The starting design is a 74-residue minibinder that lays two helices against the acyl-coenzyme A thioesterase PaaI.

Target sequence: MNERLDLASRCAQALFERDPASQGMGMRLLAAGPGSARVGMSVRQDMLQGHGTCHGGYLFALADSAFAFACNSHNEATVALGCSIDYVAPAQLGDTLTATCSELSRSGRTGNYAVRIENQQGQLIALFHGKSYKVRGTVLPEEPLA

Starting design: DIDVSGVDFNSPDDLDALSERIAAEIDRLEEELRRARAAGDYKAVNRIRDRIDDLYELANITIRLYHKLKAAQQ

This is the structural model for those sequences.
Amino acid sequence: MNERLDLASRCAQALFERDPASQGMGMRLLAAGPGSARVGMSVRQDMLQGHGTCHGGYLFALADSAFAFACNSHNEATVALGCSIDYVAPAQLGDTLTATCSELSRSGRTGNYAVRIENQQGQLIALFHGKSYKVRGTVLPEEPLA
Amino acid sequence: DIDVSGVDFNSPDDLDALSERIAAEIDRLEEELRRARAAGDYKAVNRIRDRIDDLYELANITIRLYHKLKAAQQ
Repeated sequence: MNERLDLASRCAQALFERDPASQGMGMRLLAAGPGSARVGMSVRQDMLQGHGTCHGGYLFALADSAFAFACNSHNEATVALGCSIDYVAPAQLGDTLTATCSELSRSGRTGNYAVRIENQQGQLIALFHGKSYKVRGTVLPEEPLA
Repeated sequence: DIDVSGVDFNSPDDLDALSERIAAEIDRLEEELRRARAAGDYKAVNRIRDRIDDLYELANITIRLYHKLKAAQQ
């Protein structure tokens, strides 16, 4: 396997498998690359807020998960320092949302990431920016060479 | 684009080769992306980024299937 693509995919998969929050919201890990991730989520009835659209907290959680998978894709344990989101258009019951995260920069212990949430028609739903911080340790457990 | 019509998705060797083809295409597109950014060609930047993201999706499928098949051989 290509080593860079394999590492990123393995990191994202391992982090997702031990992520009951993302799984509980019905998120799907669709893609992972170096500094990149794509996560899917369908808008369920129990995600609707009082105006009848998807609660902004769920949109934030979707973007935050894509950000986490992207910034941890280098096998360096990484946490969020700060995040911001702009809600561009409403998401409706039954929408199939895709959050795509791209690494904008990485220097020292910090990184900057952008996430776009789009619906099944390619319509932009939200824009998110995350600032990451590298901490001690790795995403993957230390394993013997095969 | 990557033509997968001849790929045997039950063959770890075919999936391994596919992963290297995907990585090479991403590297080529990243070079095109750098040129498009330098030229200020924002339509090309957006198109190239979309293609790279789709390739990461194909790579994820390829890698996950490869590891599933290798695990089944044990």

The binder's first helix runs along the target's N-terminal Met1, Asn2, Arg4 and Leu5. Its second helix spans the target's N-terminal helix and the neighboring strands, where binder Asp54 and Glu57 form salt bridges with target Arg38. All structures and outcomes described here are computed, not measured.

The first variant changes Leu15 to Trp, at a first-helix position that only grazes target Met1. Predicted affinity decreases. Trp15 is just as peripheral, while binder Ile22 loses target Leu5 and the hydrogen bonds of binder Asn60 rearrange, suggesting an indirect effect.

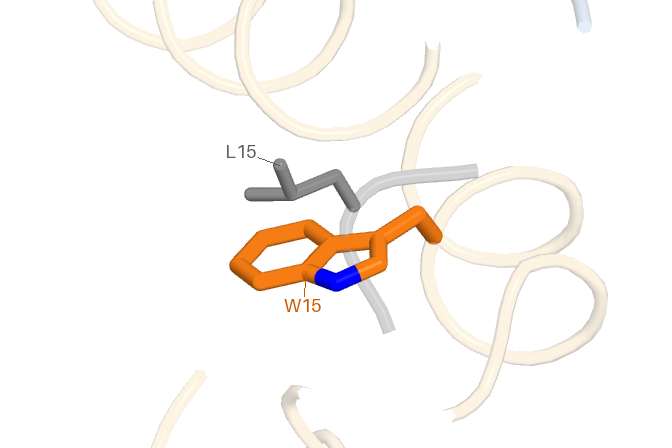
Leu15 to Trp, with the old side chain gray and the new one orange; target residues, blue in close-ups, are too distant to appear here. These views use one predicted model apiece and draw its polar contacts as dashes; the discussion ignores those that don't recur across predictions.

Glu20 to Asp and Ala23 to Ser together alter a residue that hydrogen-bonds to target Asn2 and one that rests against target Asn2 and Leu5. The pair is predicted to be deleterious. Ser23 adds hydrogen bonds to target Asn2 and Arg4, but the shorter Asp20 loses the Asn2 backbone. Either mutation could be responsible.

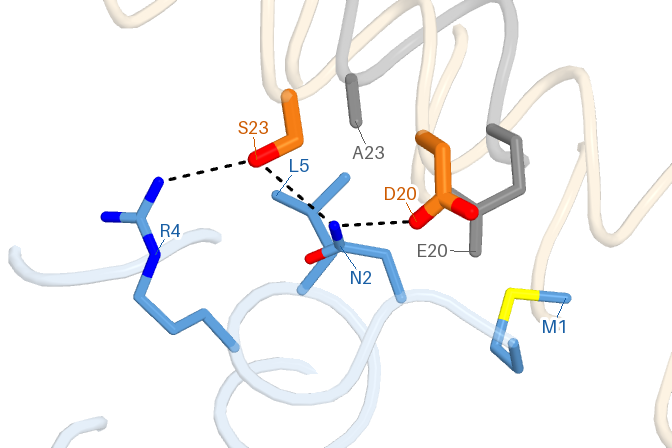
Glu20 to Asp and Ala23 to Ser beside target Met1, Asn2, Arg4 and Leu5.

Glu20 to His comes with Asn60 to Lys, replacing a second-helix residue that touches target Ala31 and hydrogen-bonds to Ser9 and the Leu30 backbone. Predicted affinity decreases sharply. His20 keeps a bond to target Asn2, but Lys60 reaches only target Gln13, and binder Asp54 loses its salt bridge. The binder appears to shift.

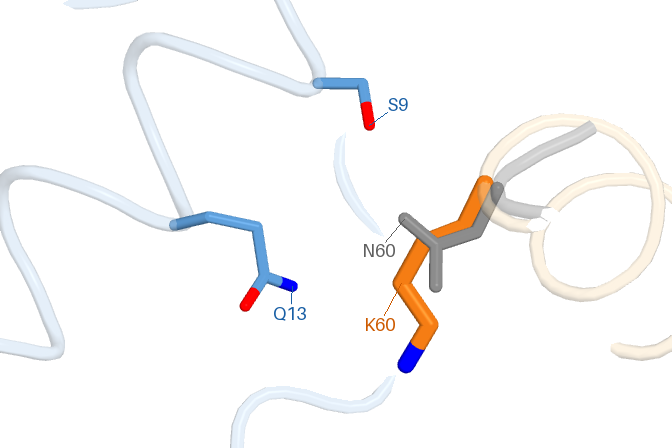
Asn60 to Lys near target Ser9 and Gln13, with the old binder laid onto the new pose.

Binder Tyr56 nestles among target Leu5, Gly33, Pro34 and Ser36. Mutating Tyr56 to Arg is predicted to be deleterious. Arginine hydrogen-bonds to Ser36 but loses the other partners, probably because a flexible, charged chain covers this largely nonpolar surface poorly.

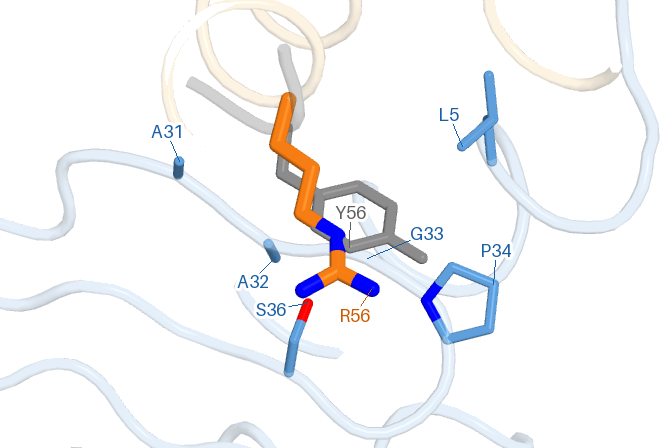
Tyr56 to Arg among target Leu5, Gly33, Pro34 and Ser36.

Tyr56 to Trp places a larger ring in the same site. A large decrease in predicted affinity follows. Trp56 retains target Leu5, Gly33 and Pro34 but not Ser36, a small difference that does not fully explain the result.

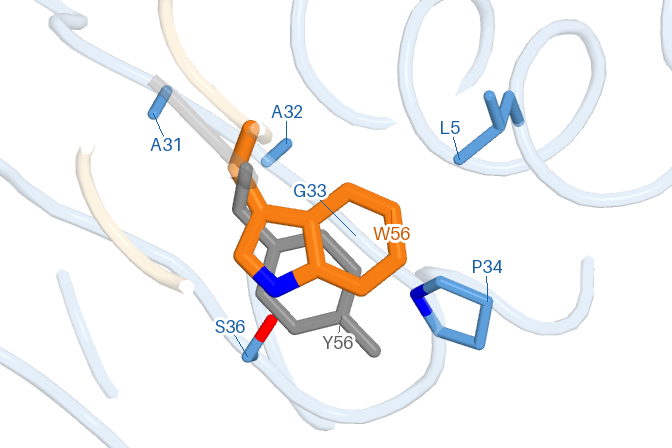
Tyr56 to Trp among target Leu5, Gly33, Pro34 and Ser36.

The next variant combines Ser19 to Asn with Ile63 to Asp. Ser19 touches target Met1 and bonds to the Asn2 backbone, while Ile63 lies against target Met1, Leu5, Asp6 and Ser9. The combination is predicted to be strongly deleterious, and the binder cannot be placed reliably. Repulsion between Asp63 and target Asp6 is plausible, though neither mutation is isolated.

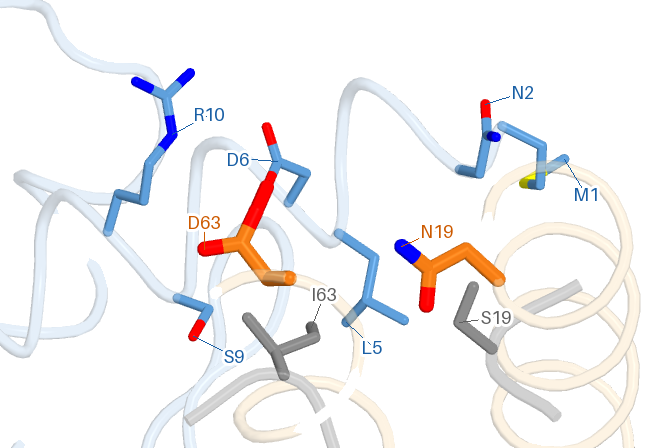
Ser19 to Asn and Ile63 to Asp near target Met1, Asn2, Leu5, Asp6 and Ser9.

Tyr56 to Asp and Tyr66 to Met remove the rings lying against target Pro34 and Met1, respectively. Predicted affinity decreases greatly, and no dependable binding mode emerges. Lost aromatic surface at either site may contribute.

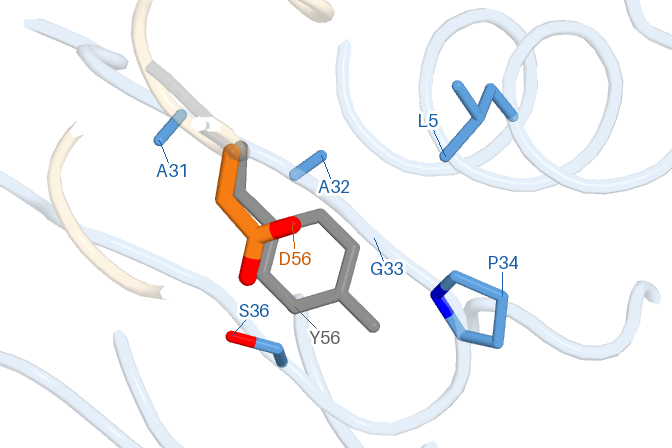
Tyr56 to Asp near target Leu5, Gly33, Pro34 and Ser36, with the variant laid onto the earlier pose.

Asn60 to Thr replaces the amide bonded to target Ser9 and the Leu30 backbone. Predicted affinity increases. Thr60 gives up those bonds, stays against target Ala31 and bonds to the Ala32 backbone, so a compact hydroxyl-bearing side chain seems to suit this strand. This becomes the best design so far, and subsequent variants carry Thr60.

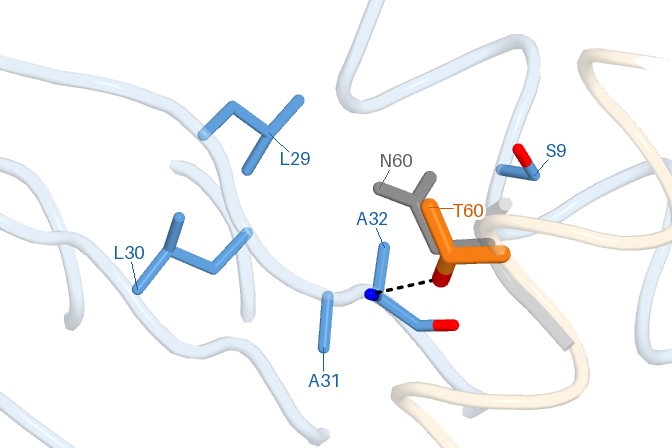
Asn60 to Thr beside target Ser9, Leu30, Ala31 and Ala32.

On this background, Glu20 to Pro replaces a hydrogen-bonding partner of target Asn2. The mutation is predicted to be deleterious. Proline scarcely reaches Asn2, has no polar side chain to offer and may distort the first helix.

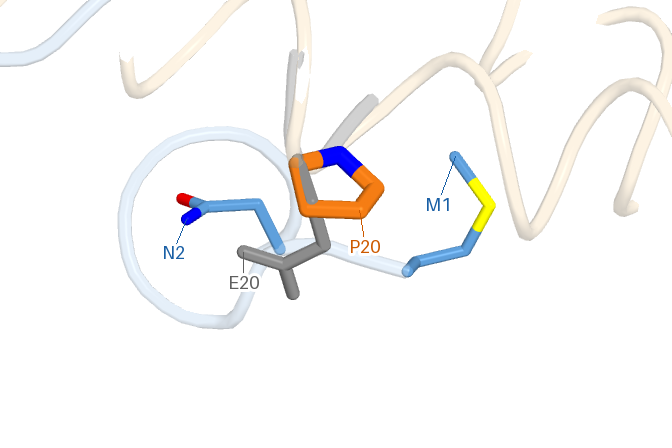
Glu20 to Pro near target Met1 and Asn2.

Ser19 to Met exchanges the hydroxyl bonded to the target's Asn2 backbone for a long nonpolar chain. Predicted affinity decreases. Met19 touches target Met1 and Leu5, but the backbone bond disappears and binder Glu20 and Ile22 lose contacts, consistent with crowding.

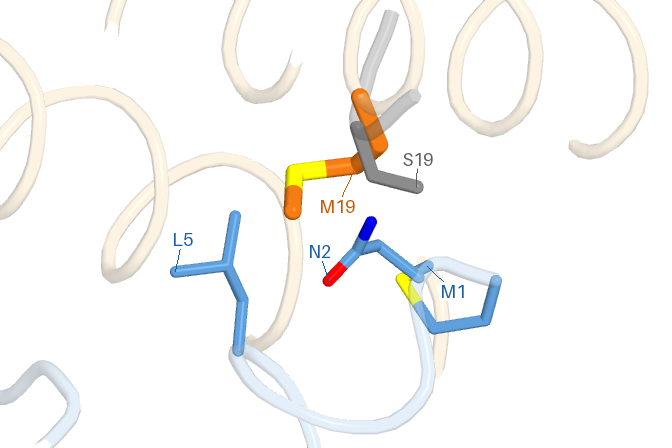
Ser19 to Met beside target Met1, Asn2 and Leu5.

Asp53 to Phe, at a residue touching target Thr100, is paired with Ile63 to Thr, against the target's N-terminal helix. The result is predicted to be neutral, and neither mutation is kept. Phe53 spreads over target Ser36, Arg38 and Thr100, whereas Thr63 loses target Met1 and Leu5. The effects may cancel, or both may be small.

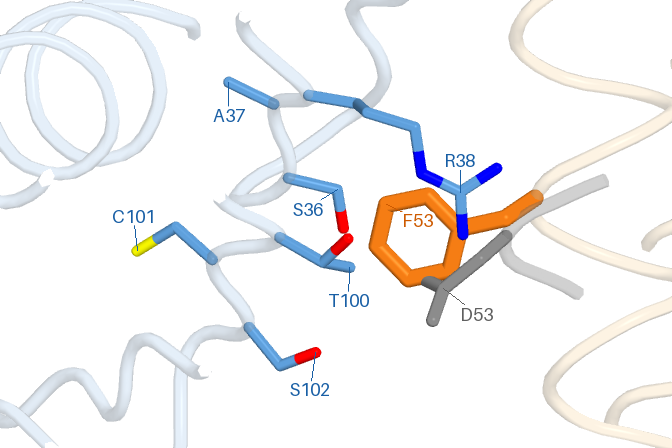
Asp53 to Phe over target Ser36, Arg38 and Thr100.

Ile63 to Lys puts a positive charge where isoleucine meets target Met1, Leu5, Asp6 and Ser9. Predicted affinity decreases steeply. Lys63 forms a salt bridge with Asp6 and a hydrogen bond to Ser9 but leaves Met1 and Leu5, and binder Ile22 and Ala23 also lose Leu5. The polar gains apparently cannot replace nonpolar packing.

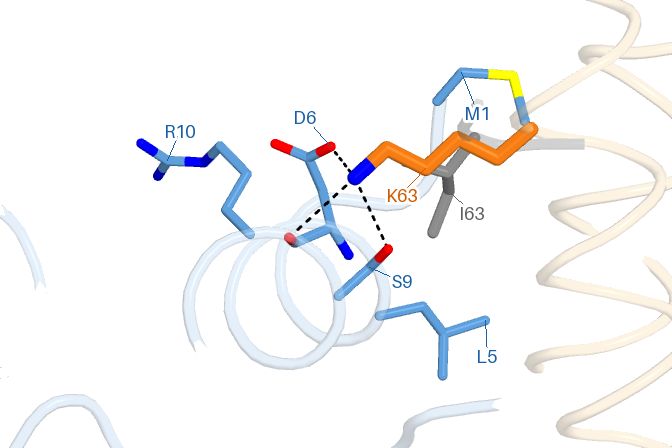
Ile63 to Lys beside target Met1, Leu5, Asp6 and Ser9.

Asp53 to Trp enlarges the residue touching target Thr100. Predicted affinity is essentially unchanged, so the best design so far stands. Trp53 covers target Ala31, Ser36, Ala37, Arg38, Thr100 and Cys101, but binder Asp54 loses its salt bridge, which may offset the gain.

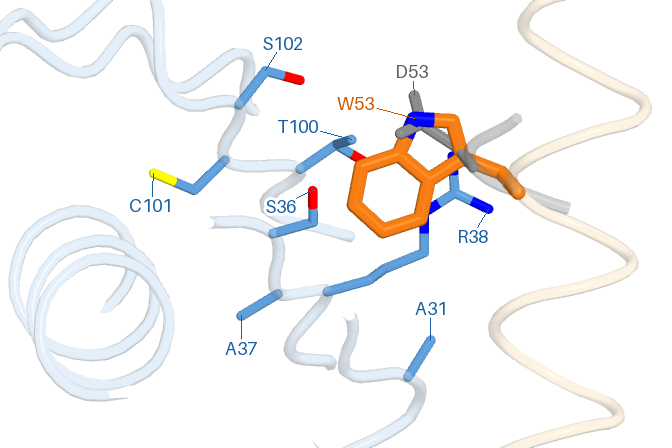
Asp53 to Trp over target Ala31, Ser36, Arg38, Thr100 and Cys101.

Ser19 to Tyr and Asp53 to Tyr alter residues that contact the target's N-terminus and Thr100, respectively. Together they are predicted to be highly deleterious. Tyr53 gains hydrogen bonds to the target strands, while Tyr19 reaches target Leu5 and Asp6, and binder Asp16 loses its bond to target Met1. Bulk at position 19 may displace the first helix, although that mutation is not isolated.

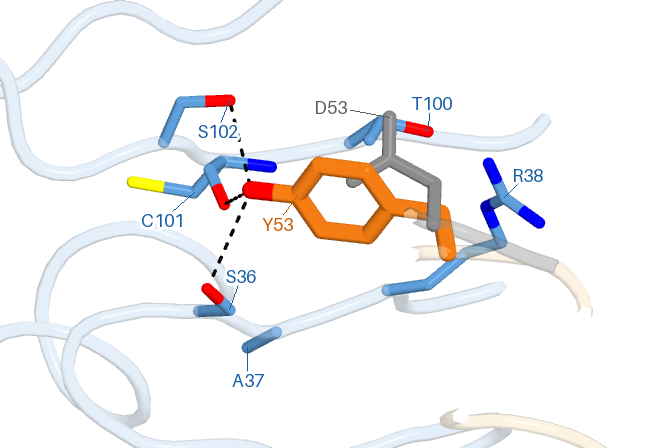
Asp53 to Tyr over target Ser36, Arg38, Thr100, Cys101 and Ser102.

Asp53 to Trp is next combined with Ile63 to Val, changing the residues against target Thr100 and the N-terminal helix. The pair is predicted to be beneficial, and both mutations join Thr60 in the best design so far. Trp53 again covers the strands at the expense of the Asp54 salt bridge. Val63 keeps target Met1, Asp6 and Ser9 but not Leu5, and binder His67 touches target Arg10, as it does with Trp53 alone. Since Trp53 alone is neutral, valine appears to make the difference, perhaps by fitting more closely, but it may need Trp53 to do so.

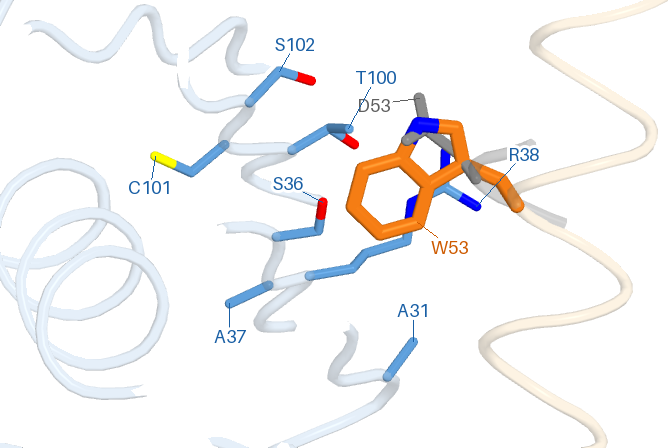
Asp53 to Trp beside target Ala31, Ser36, Arg38, Thr100 and Cys101.

Trp53 to Phe and His67 to Asn change the ring over the strands and the residue that bonds to target Asp6 and touches Arg10. Predicted affinity decreases. Phe53 loses target Ala31 and Cys101, and Asn67 hardly reaches either former partner. Reduced coverage at either site could account for this.

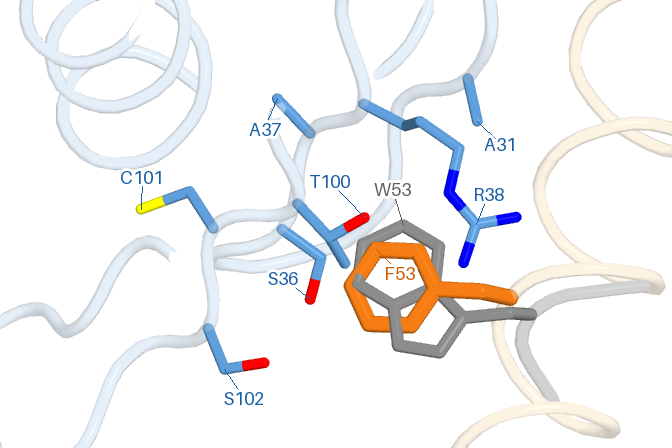
Trp53 to Phe over target Ala31, Ser36, Arg38, Thr100 and Cys101.

His67 to Tyr changes only the partner of target Asp6 and Arg10. It is predicted to be deleterious. Tyr67 keeps both the hydrogen bond and the Arg10 contact, so the contacts offer no clear explanation.

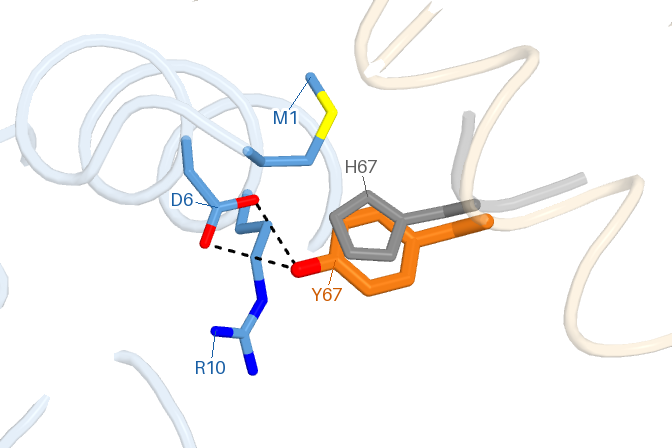
His67 to Tyr near target Met1, Asp6 and Arg10.

Leu15 to Met and Ser19 to Tyr alter two neighbors of target Met1. Predicted affinity decreases markedly. Met15 makes no stable contact, Tyr19 moves to target Leu5 and Asp6, and binder Asp16, Glu20 and Ile22 lose contacts. The same losses in the earlier Tyr19 variant suggest crowding by the ring, without proving it.

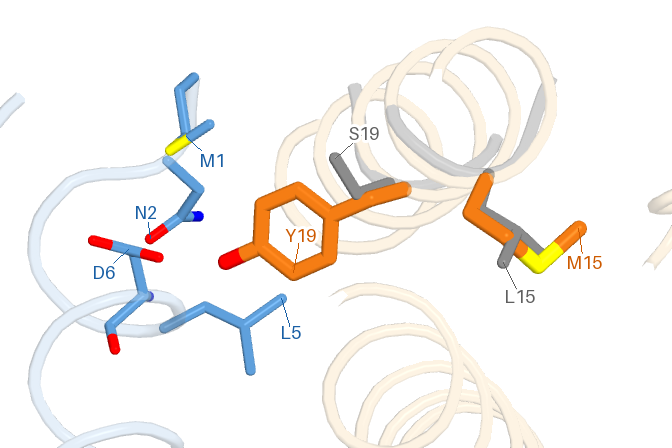
Leu15 to Met and Ser19 to Tyr near target Met1, Asn2, Leu5 and Asp6, with the old binder laid onto the new pose.

Tyr66 to Leu replaces the ring resting on target Met1. This is predicted to be strongly deleterious. Leu66 still touches Met1, but binder Ser19 no longer does, the bonds of binder Glu20 rearrange, and Trp53 loses target Cys101. The ring may help position the target's N-terminus.

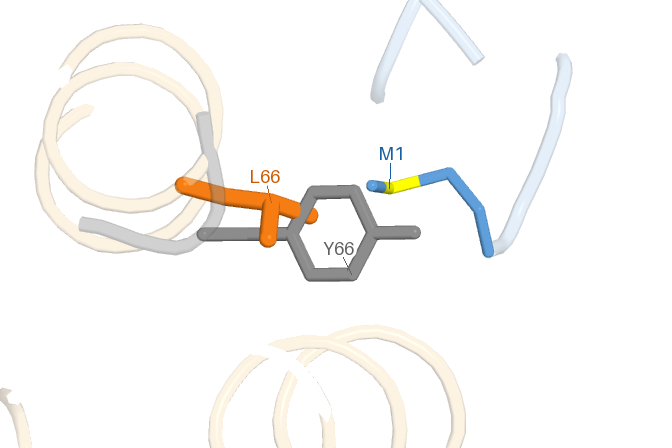
Tyr66 to Leu beside target Met1.

The best design overall carries Asp53 to Trp, Asn60 to Thr and Ile63 to Val. Its predicted affinity is far higher than that of the starting design, and its interface is modelled with confidence.

Final design: DIDVSGVDFNSPDDLDALSERIAAEIDRLEEELRRARAAGDYKAVNRIRDRIWDLYELATITVRLYHKLKAAQQ

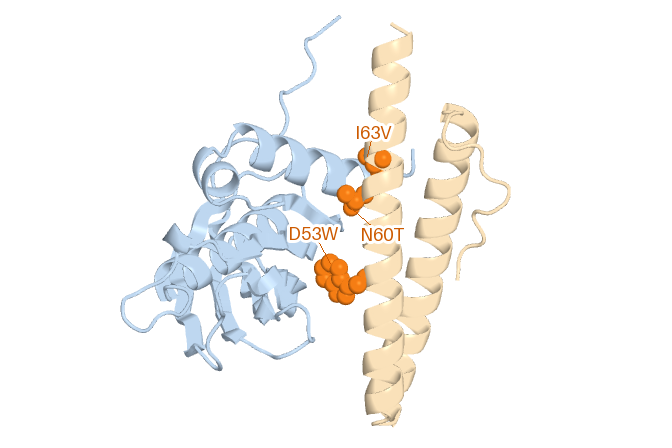
The final complex, with the target pale blue, the binder pale orange and the mutated side chains as orange spheres.

The predictions favor a binder that encloses target Met1 and Leu5 while covering the adjacent strands. On the binder's second helix, this means tyrosine at 56 and 66, compact threonine at 60 against the strand backbone, histidine at 67 beside target Asp6, and small, nonpolar valine at 63 paired with broad tryptophan at 53. On the first helix, small Ser19 and the longer Glu20 are favored for hydrogen bonding to target Asn2. Salt bridges from binder Asp27 and Glu57 to target Arg4 and Arg38 persist, although no variant tests them. The predictions disfavor bulk at 19, proline at 20, charge at 56 or 63, and every tested replacement of either tyrosine, even when the new side chain adds a hydrogen bond or salt bridge.